The nanobody covers a mostly helical face of an HNH endonuclease from Nocardia, where acidic, basic, histidine and greasy side chains lie close together and loops border the helices. HNH endonucleases are enzymes that cut DNA, and the chain used here may be only one domain of the protein. Everything below, structures and outcomes alike, is a structure prediction model's reading of the interface; nothing was measured at the bench, and whether any of these designs really binds is unknown.

Target sequence: MSTDRDRVAEVLSRIDAANARIERTGELGEQVGGGRAPSRSATFKCASADLHIATQARNQLLIDMVGDAESVPAELAAQLRMTGRHAASVLQIARTGTEQLQRHTFGFITTK

Starting nanobody: EVQLVESGGGLVQAGGSLRLSCVASGITLRRITMAWYRQPPGNERDWVATIEGYLPFYADSVKGRFTVSRDNAKNTLYLQMNSLEPEDTATYYCWDEDNDIWGQGTLVTVSS

Numbering runs sequentially along each chain, so it will not match the usual antibody schemes. In the starting model, the nanobody's Arg31, in the first binding loop (CDR1), formed a salt bridge with target Glu23. From the second loop (CDR2), Tyr54, Leu55 and Phe57 packed against the target, while Glu52 hydrogen-bonded to target His52. In the third loop (CDR3), Glu97 met target His86 and Asp100 paired with target Arg85. Framework residue Trp47 packed on target Gln100, Leu101 and His104. Each step below made one swap in the working design, meaning the best design so far.

The first step was a swap of phenylalanine 57 to leucine in CDR2. The phenylalanine had packed on target His52 and His104. The variant strongly underperformed the working design in silico, so phenylalanine stayed. The model no longer placed the leucine with any confidence. Leucine is greasy but has no aromatic ring, so the ring itself may have mattered between two histidines.

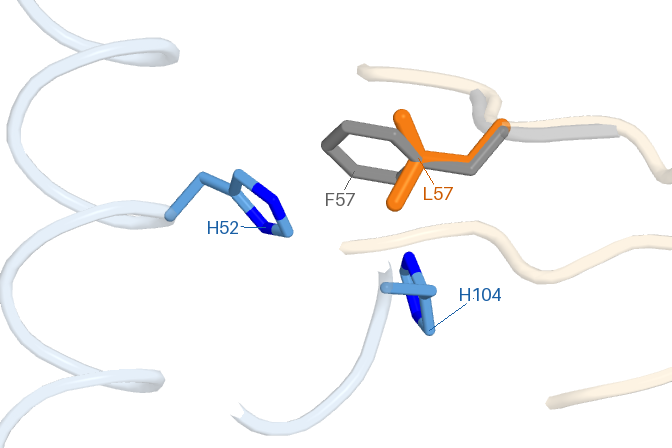
Phenylalanine 57 to leucine, laid onto the earlier pose, with target His52 and His104; the old side chain is gray, the new one orange and the target's residues blue. Here and below, any dashes link polar atoms that lie close in one sampled model; the text follows the consensus of the predictions, so the two can differ.

Next came arginine 31 to lysine in CDR1, at the residue that formed the salt bridge with target Glu23. Predicted binding was reduced, and the swap was dropped. No reliable placement emerged for the lysine. It carries the same positive charge, so charge alone was probably not enough here.

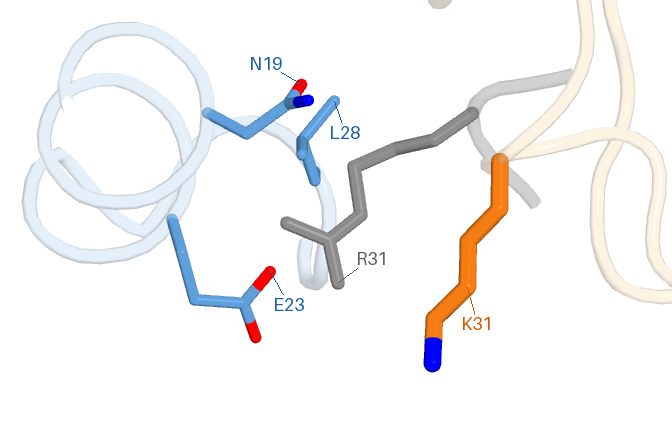
Arginine 31 to lysine, laid onto the earlier pose, with target Asn19, Glu23 and Leu28.

The third step changed threonine 50 to arginine. This CDR2 threonine was a small side chain packed on target His104. The arginine version was expected to be a much weaker binder, and threonine was kept. The model gave no trustworthy position for the new residue. Arginine is far larger and carries a charge, which may simply not have fitted where a threonine had sat.

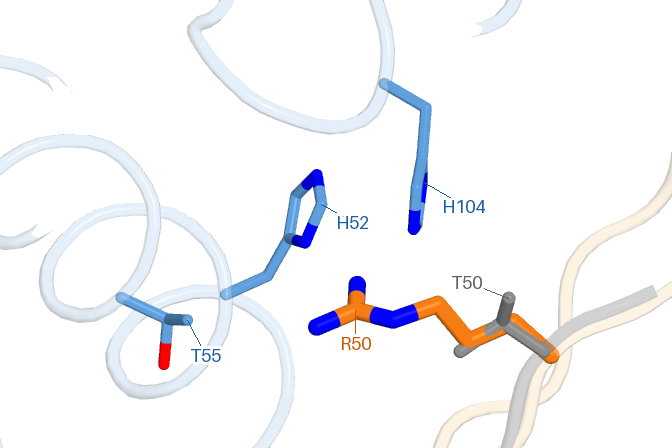
Threonine 50 to arginine, laid onto the earlier pose, with target His52, Thr55 and His104.

In CDR3, aspartate 100 was then swapped to glutamate. The aspartate had packed on target Arg85 and formed a salt bridge with it. In silico, the glutamate variant fell far short of the working design, which stood unchanged. Its interface could not be modelled with confidence. Both side chains are negatively charged, so the likely difference was glutamate's extra length.

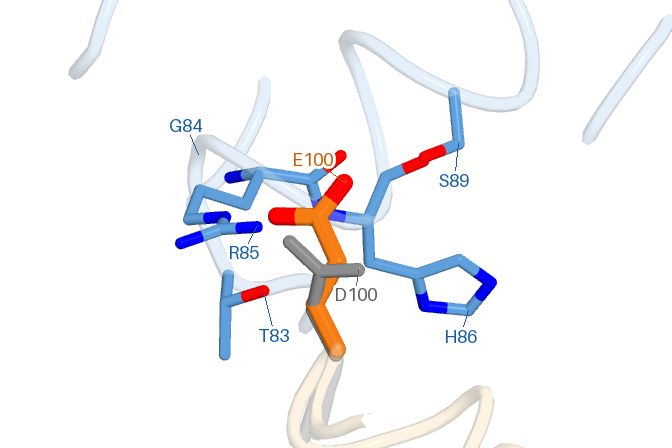
Aspartate 100 to glutamate, laid onto the earlier pose, with target Thr83, Gly84, Arg85, His86 and Ser89.

The fifth step returned to phenylalanine 57, still packed on target His52 and His104, and swapped it to glutamine. Predicted binding was again greatly reduced, and phenylalanine remained. The glutamine had no dependable pose. It is polar where leucine was greasy, and neither has an aromatic ring, the feature that both swaps removed.

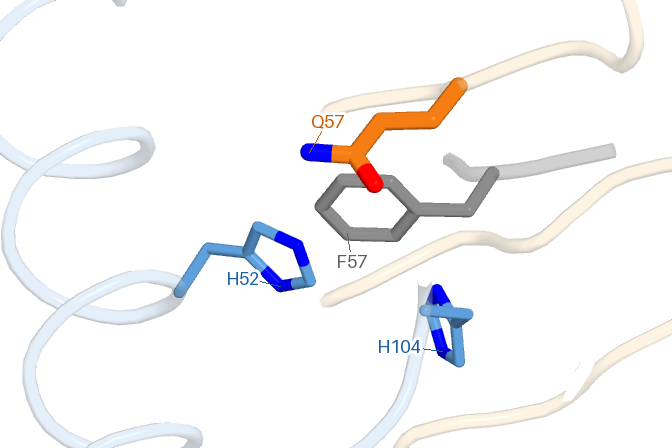
Phenylalanine 57 to glutamine, with target His52 and His104.

Arginine 31 was also revisited, this time with a swap to leucine in place of the side chain that bridged to target Glu23. The variant underperformed in silico, and arginine was retained. Once more, the model did not commit to a placement. Leucine has no charge to offer Glu23, which probably counted against it; with the lysine result, this suggests that arginine in particular suited this pose.

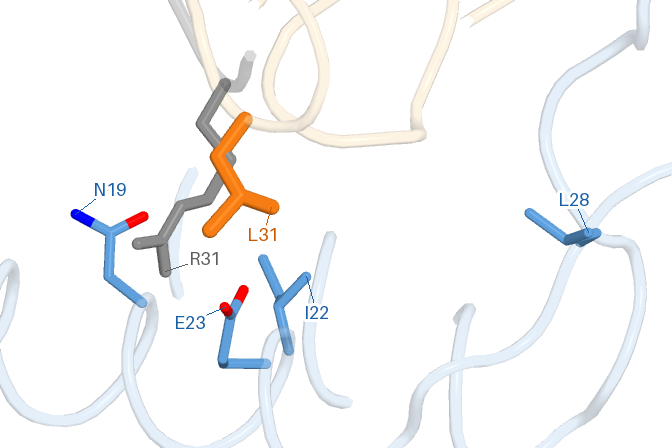
Arginine 31 to leucine, with target Asn19, Ile22, Glu23 and Leu28.

The seventh step swapped proline 56 to isoleucine in CDR2. The proline had made only marginal contact with target Pro38. Predicted binding was improved by a wide margin, and the isoleucine was carried forward into the working design. Isoleucine 56 itself only grazed target Val32 and Gly33, but the whole pose shifted. The nanobody's Arg30 now formed a salt bridge with target Glu30, while its Ile51 and Tyr54 packed on Val32. The benefit therefore seems to have come through the new pose more than through the isoleucine's own contacts, which do not show why the pose moved.

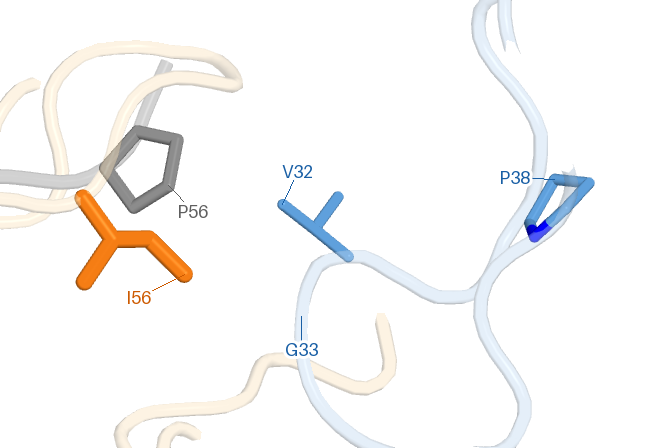
Proline 56 to isoleucine, with target Val32, Gly33 and Pro38.

With Ile56 in place, tyrosine 54 was swapped to histidine. In this pose the tyrosine's side chain hydrogen-bonded to the backbone of target Leu28, and it packed on Leu28, Val32, Arg40 and Phe44. The histidine variant was expected to be a far weaker binder and was set aside. The pose shifted and the histidine kept no lasting contact with the target. Arg30 lost its salt bridge with target Glu30, and framework Asn72 lost its contacts with that same residue. So much lost contact fits the drop, though it does not explain why histidine failed to hold on.

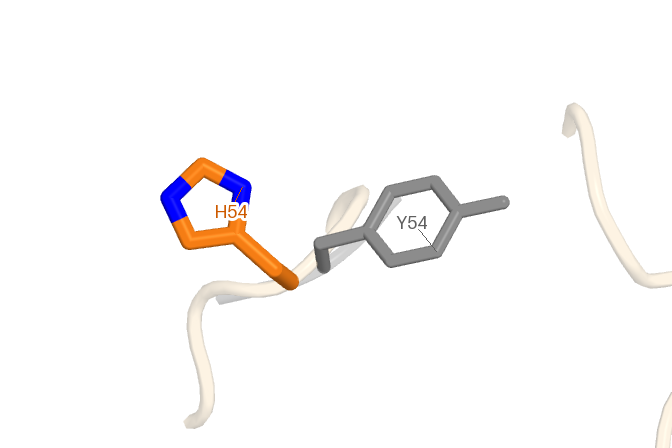
Tyrosine 54 to histidine, with the old binder laid onto the new pose and no target residue close enough to be drawn.

The ninth step swapped glutamate 52 to isoleucine in CDR2. The glutamate had hydrogen-bonded to target His52 and packed on it. The isoleucine version outperformed the working design in silico and replaced it. Isoleucine 52 packed on target Leu51 as well as His52, a sensible match for a greasy side chain. The pose also moved: Arg30 left target Glu30 and took over the salt bridge with Glu23 from Arg31, and Ile32 gained packing on target Asn19. Tyr54 stopped packing on Leu28. The gain may owe something to both the new side chain and the shift.

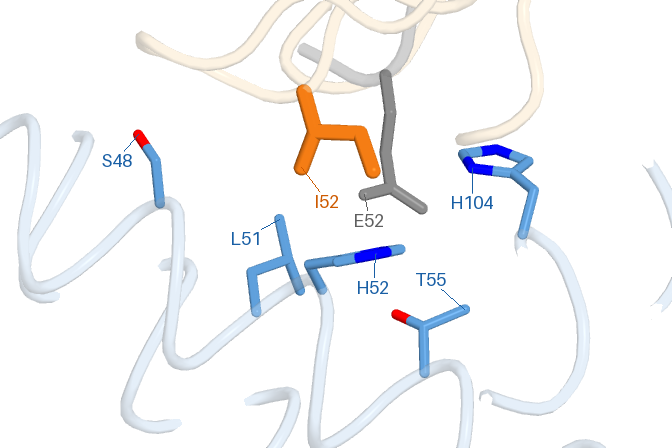
Glutamate 52 to isoleucine, with target Ser48, Leu51, His52, Thr55 and His104.

Threonine 33 in CDR1 was next, swapped to proline. The threonine had only brushed against target Leu51. Predicted binding was sharply reduced, and threonine stayed. No confident interface was recovered. So slight a contact does not account for such a loss; proline's rigidity may have disturbed the loop instead.

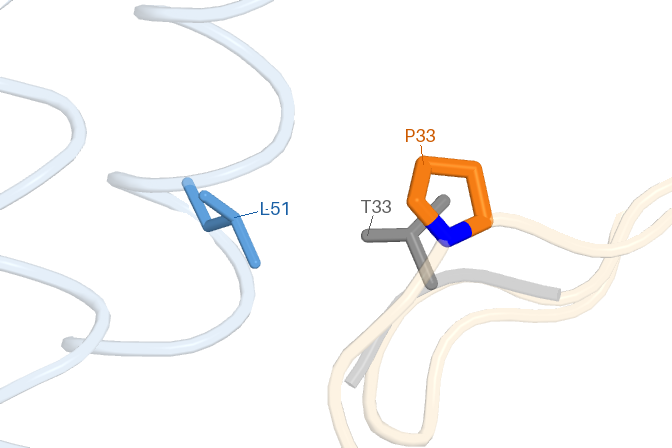
Threonine 33 to proline, with target Leu51.

Tyrosine 54 now sat in a different pose, packing on target Phe44 and Lys45, with its backbone hydrogen-bonded to Ser48. Here it was swapped to glutamine. Predicted binding was essentially unchanged, so the working design kept its tyrosine. Glutamine preserved the packing and the backbone bond, and its side chain added a hydrogen bond to the backbone of Lys45. With the main contacts intact, a level result is unsurprising.

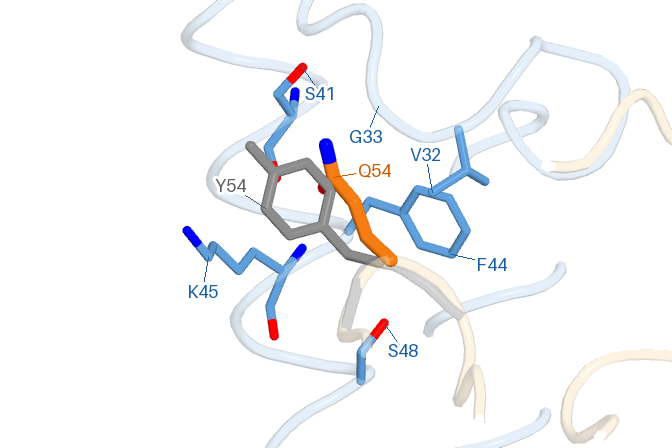
Tyrosine 54 to glutamine, with target Val32, Gly33, Ser41, Phe44, Lys45 and Ser48.

The twelfth step tried isoleucine at the same place, replacing the tyrosine that packed on target Phe44 and Lys45. This too came out about level with the working design, and tyrosine was kept. The isoleucine held both packing contacts, added Arg40, and left the backbone bond to Ser48 in place. In this pose the position appeared to accept aromatic, polar and greasy side chains alike, perhaps because the backbone bond did not depend on the side chain.

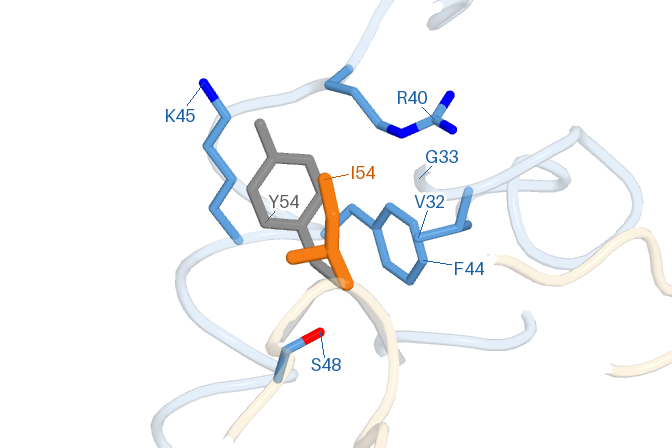
Tyrosine 54 to isoleucine, with target Val32, Gly33, Arg40, Phe44, Lys45 and Ser48.

Glutamate 97 in CDR3 was then swapped to arginine. In the working design, the glutamate formed a salt bridge with target Arg58 and packed on His86. The variant badly underperformed in silico, and glutamate remained. The model offered no firm position for the arginine. Putting a positive charge opposite Arg58 would exchange attraction for repulsion, the likeliest reason for the drop.

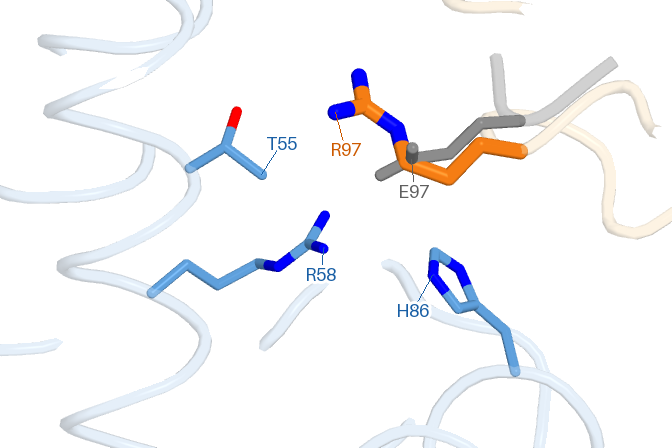
Glutamate 97 to arginine, laid onto the earlier pose, with target Thr55, Arg58 and His86.

Arginine 30 in CDR1 was swapped to tyrosine. The arginine had packed on target Asn19 and Glu23 and formed a salt bridge with Glu23. The tyrosine variant was predicted to bind about as well as the working design, which was left as it was. Tyrosine 30 packed on target Leu28 instead. Nearby, framework Asp71 gained packing on target Gln31, and Ala73 gained a backbone-to-backbone hydrogen bond with Gly29. These new contacts may have offset the lost salt bridge.

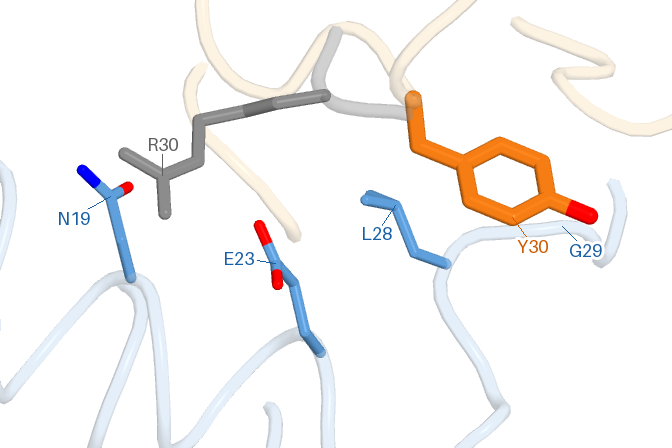
Arginine 30 to tyrosine, with target Asn19, Glu23, Leu28 and Gly29.

Aspartate 100 came up again, now swapped to lysine. In the working design, the aspartate formed a salt bridge with target Arg85, its backbone hydrogen-bonded to Arg85, and it hydrogen-bonded to and packed on Thr83. The lysine variant was expected to be a much weaker binder and was not adopted. Lysine 100 packed on target Arg81 instead, while Asn72 lost its packing on Leu28 and Glu97 its packing on His86. A positive charge cannot form the salt bridge with Arg85, which probably contributed.

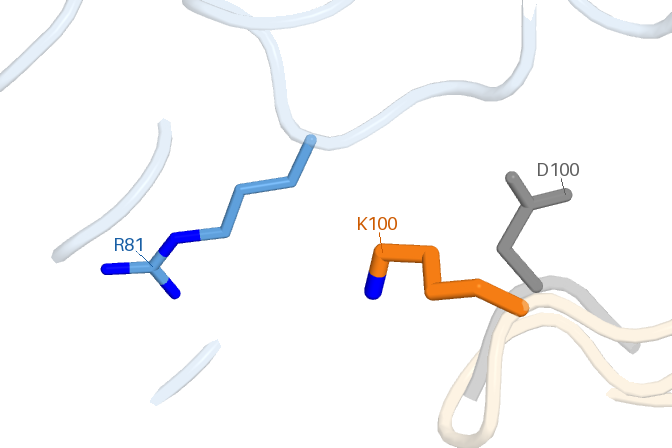
Aspartate 100 to lysine, with the old binder laid onto the new pose and target Arg81.

The sixteenth step swapped arginine 30, with its salt bridge to target Glu23, to leucine. Predicted binding was reduced, and arginine was kept. Leucine 30 packed on target Ile22, Gly26, Glu27 and Phe44, and the neighboring Arg31 picked up the salt bridge with Glu23. Ile32, however, lost its packing on Asn19, Ile22 and Leu28. Since Glu23 was still paired, the loss of Ile32's contacts is the more plausible reason.

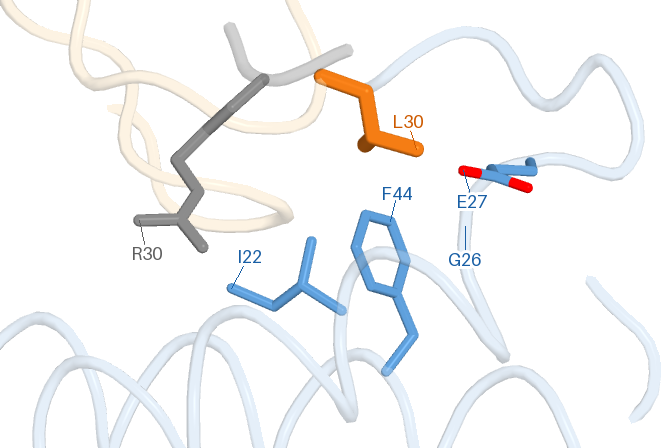
Arginine 30 to leucine, with the old binder laid onto the new pose and target Ile22, Gly26, Glu27 and Phe44.

The best design overall was therefore the one formed at the ninth step, carrying proline 56 to isoleucine and glutamate 52 to isoleucine. It was predicted to be a far stronger binder than the starting nanobody, with a confidently modelled interface.

Final nanobody: EVQLVESGGGLVQAGGSLRLSCVASGITLRRITMAWYRQPPGNERDWVATIIGYLIFYADSVKGRFTVSRDNAKNTLYLQMNSLEPEDTATYYCWDEDNDIWGQGTLVTVSS

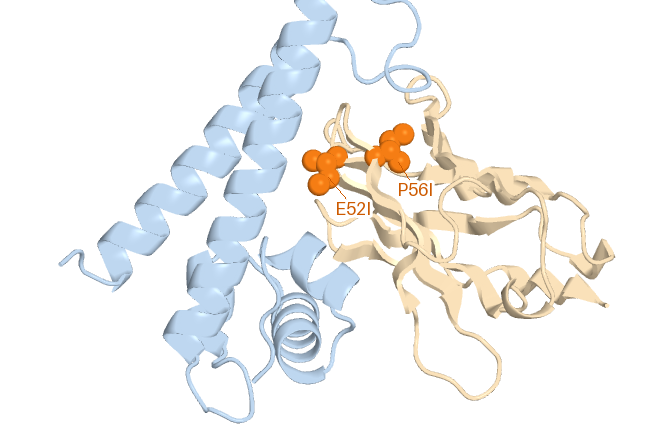
The whole final complex, with the target pale blue, the binder pale orange and the side chains that differ from the start shown as orange spheres.

For this target, the predictions favor a binder with a greasy, aromatic center and well-placed charges around it. At position 57, they favor phenylalanine against target His52 and His104; neither leucine nor glutamine could replace it. Isoleucine 52 suits the neighboring Leu51 and His52 better than glutamate did, although that gain came with a shift in pose and was seen only with Ile56 present. Isoleucine 56 was favored over proline, apparently through the pose it allowed. Position 50 is best kept small, since arginine fared badly there, and proline is best avoided at position 33.

In CDR3, the predictions favor acids facing the target's arginines: aspartate 100 opposite Arg85, where both the longer glutamate and the oppositely charged lysine did poorly, and glutamate 97 opposite Arg58, where only arginine was tried. Position 30 accepted arginine or tyrosine but not leucine. Arginine 31 was preferred to lysine and leucine in the starting pose, but was not retested after the pose moved. Position 54 looks forgiving in the final pose, where tyrosine, glutamine and isoleucine scarcely differed; histidine did poorly there, but only in the earlier pose.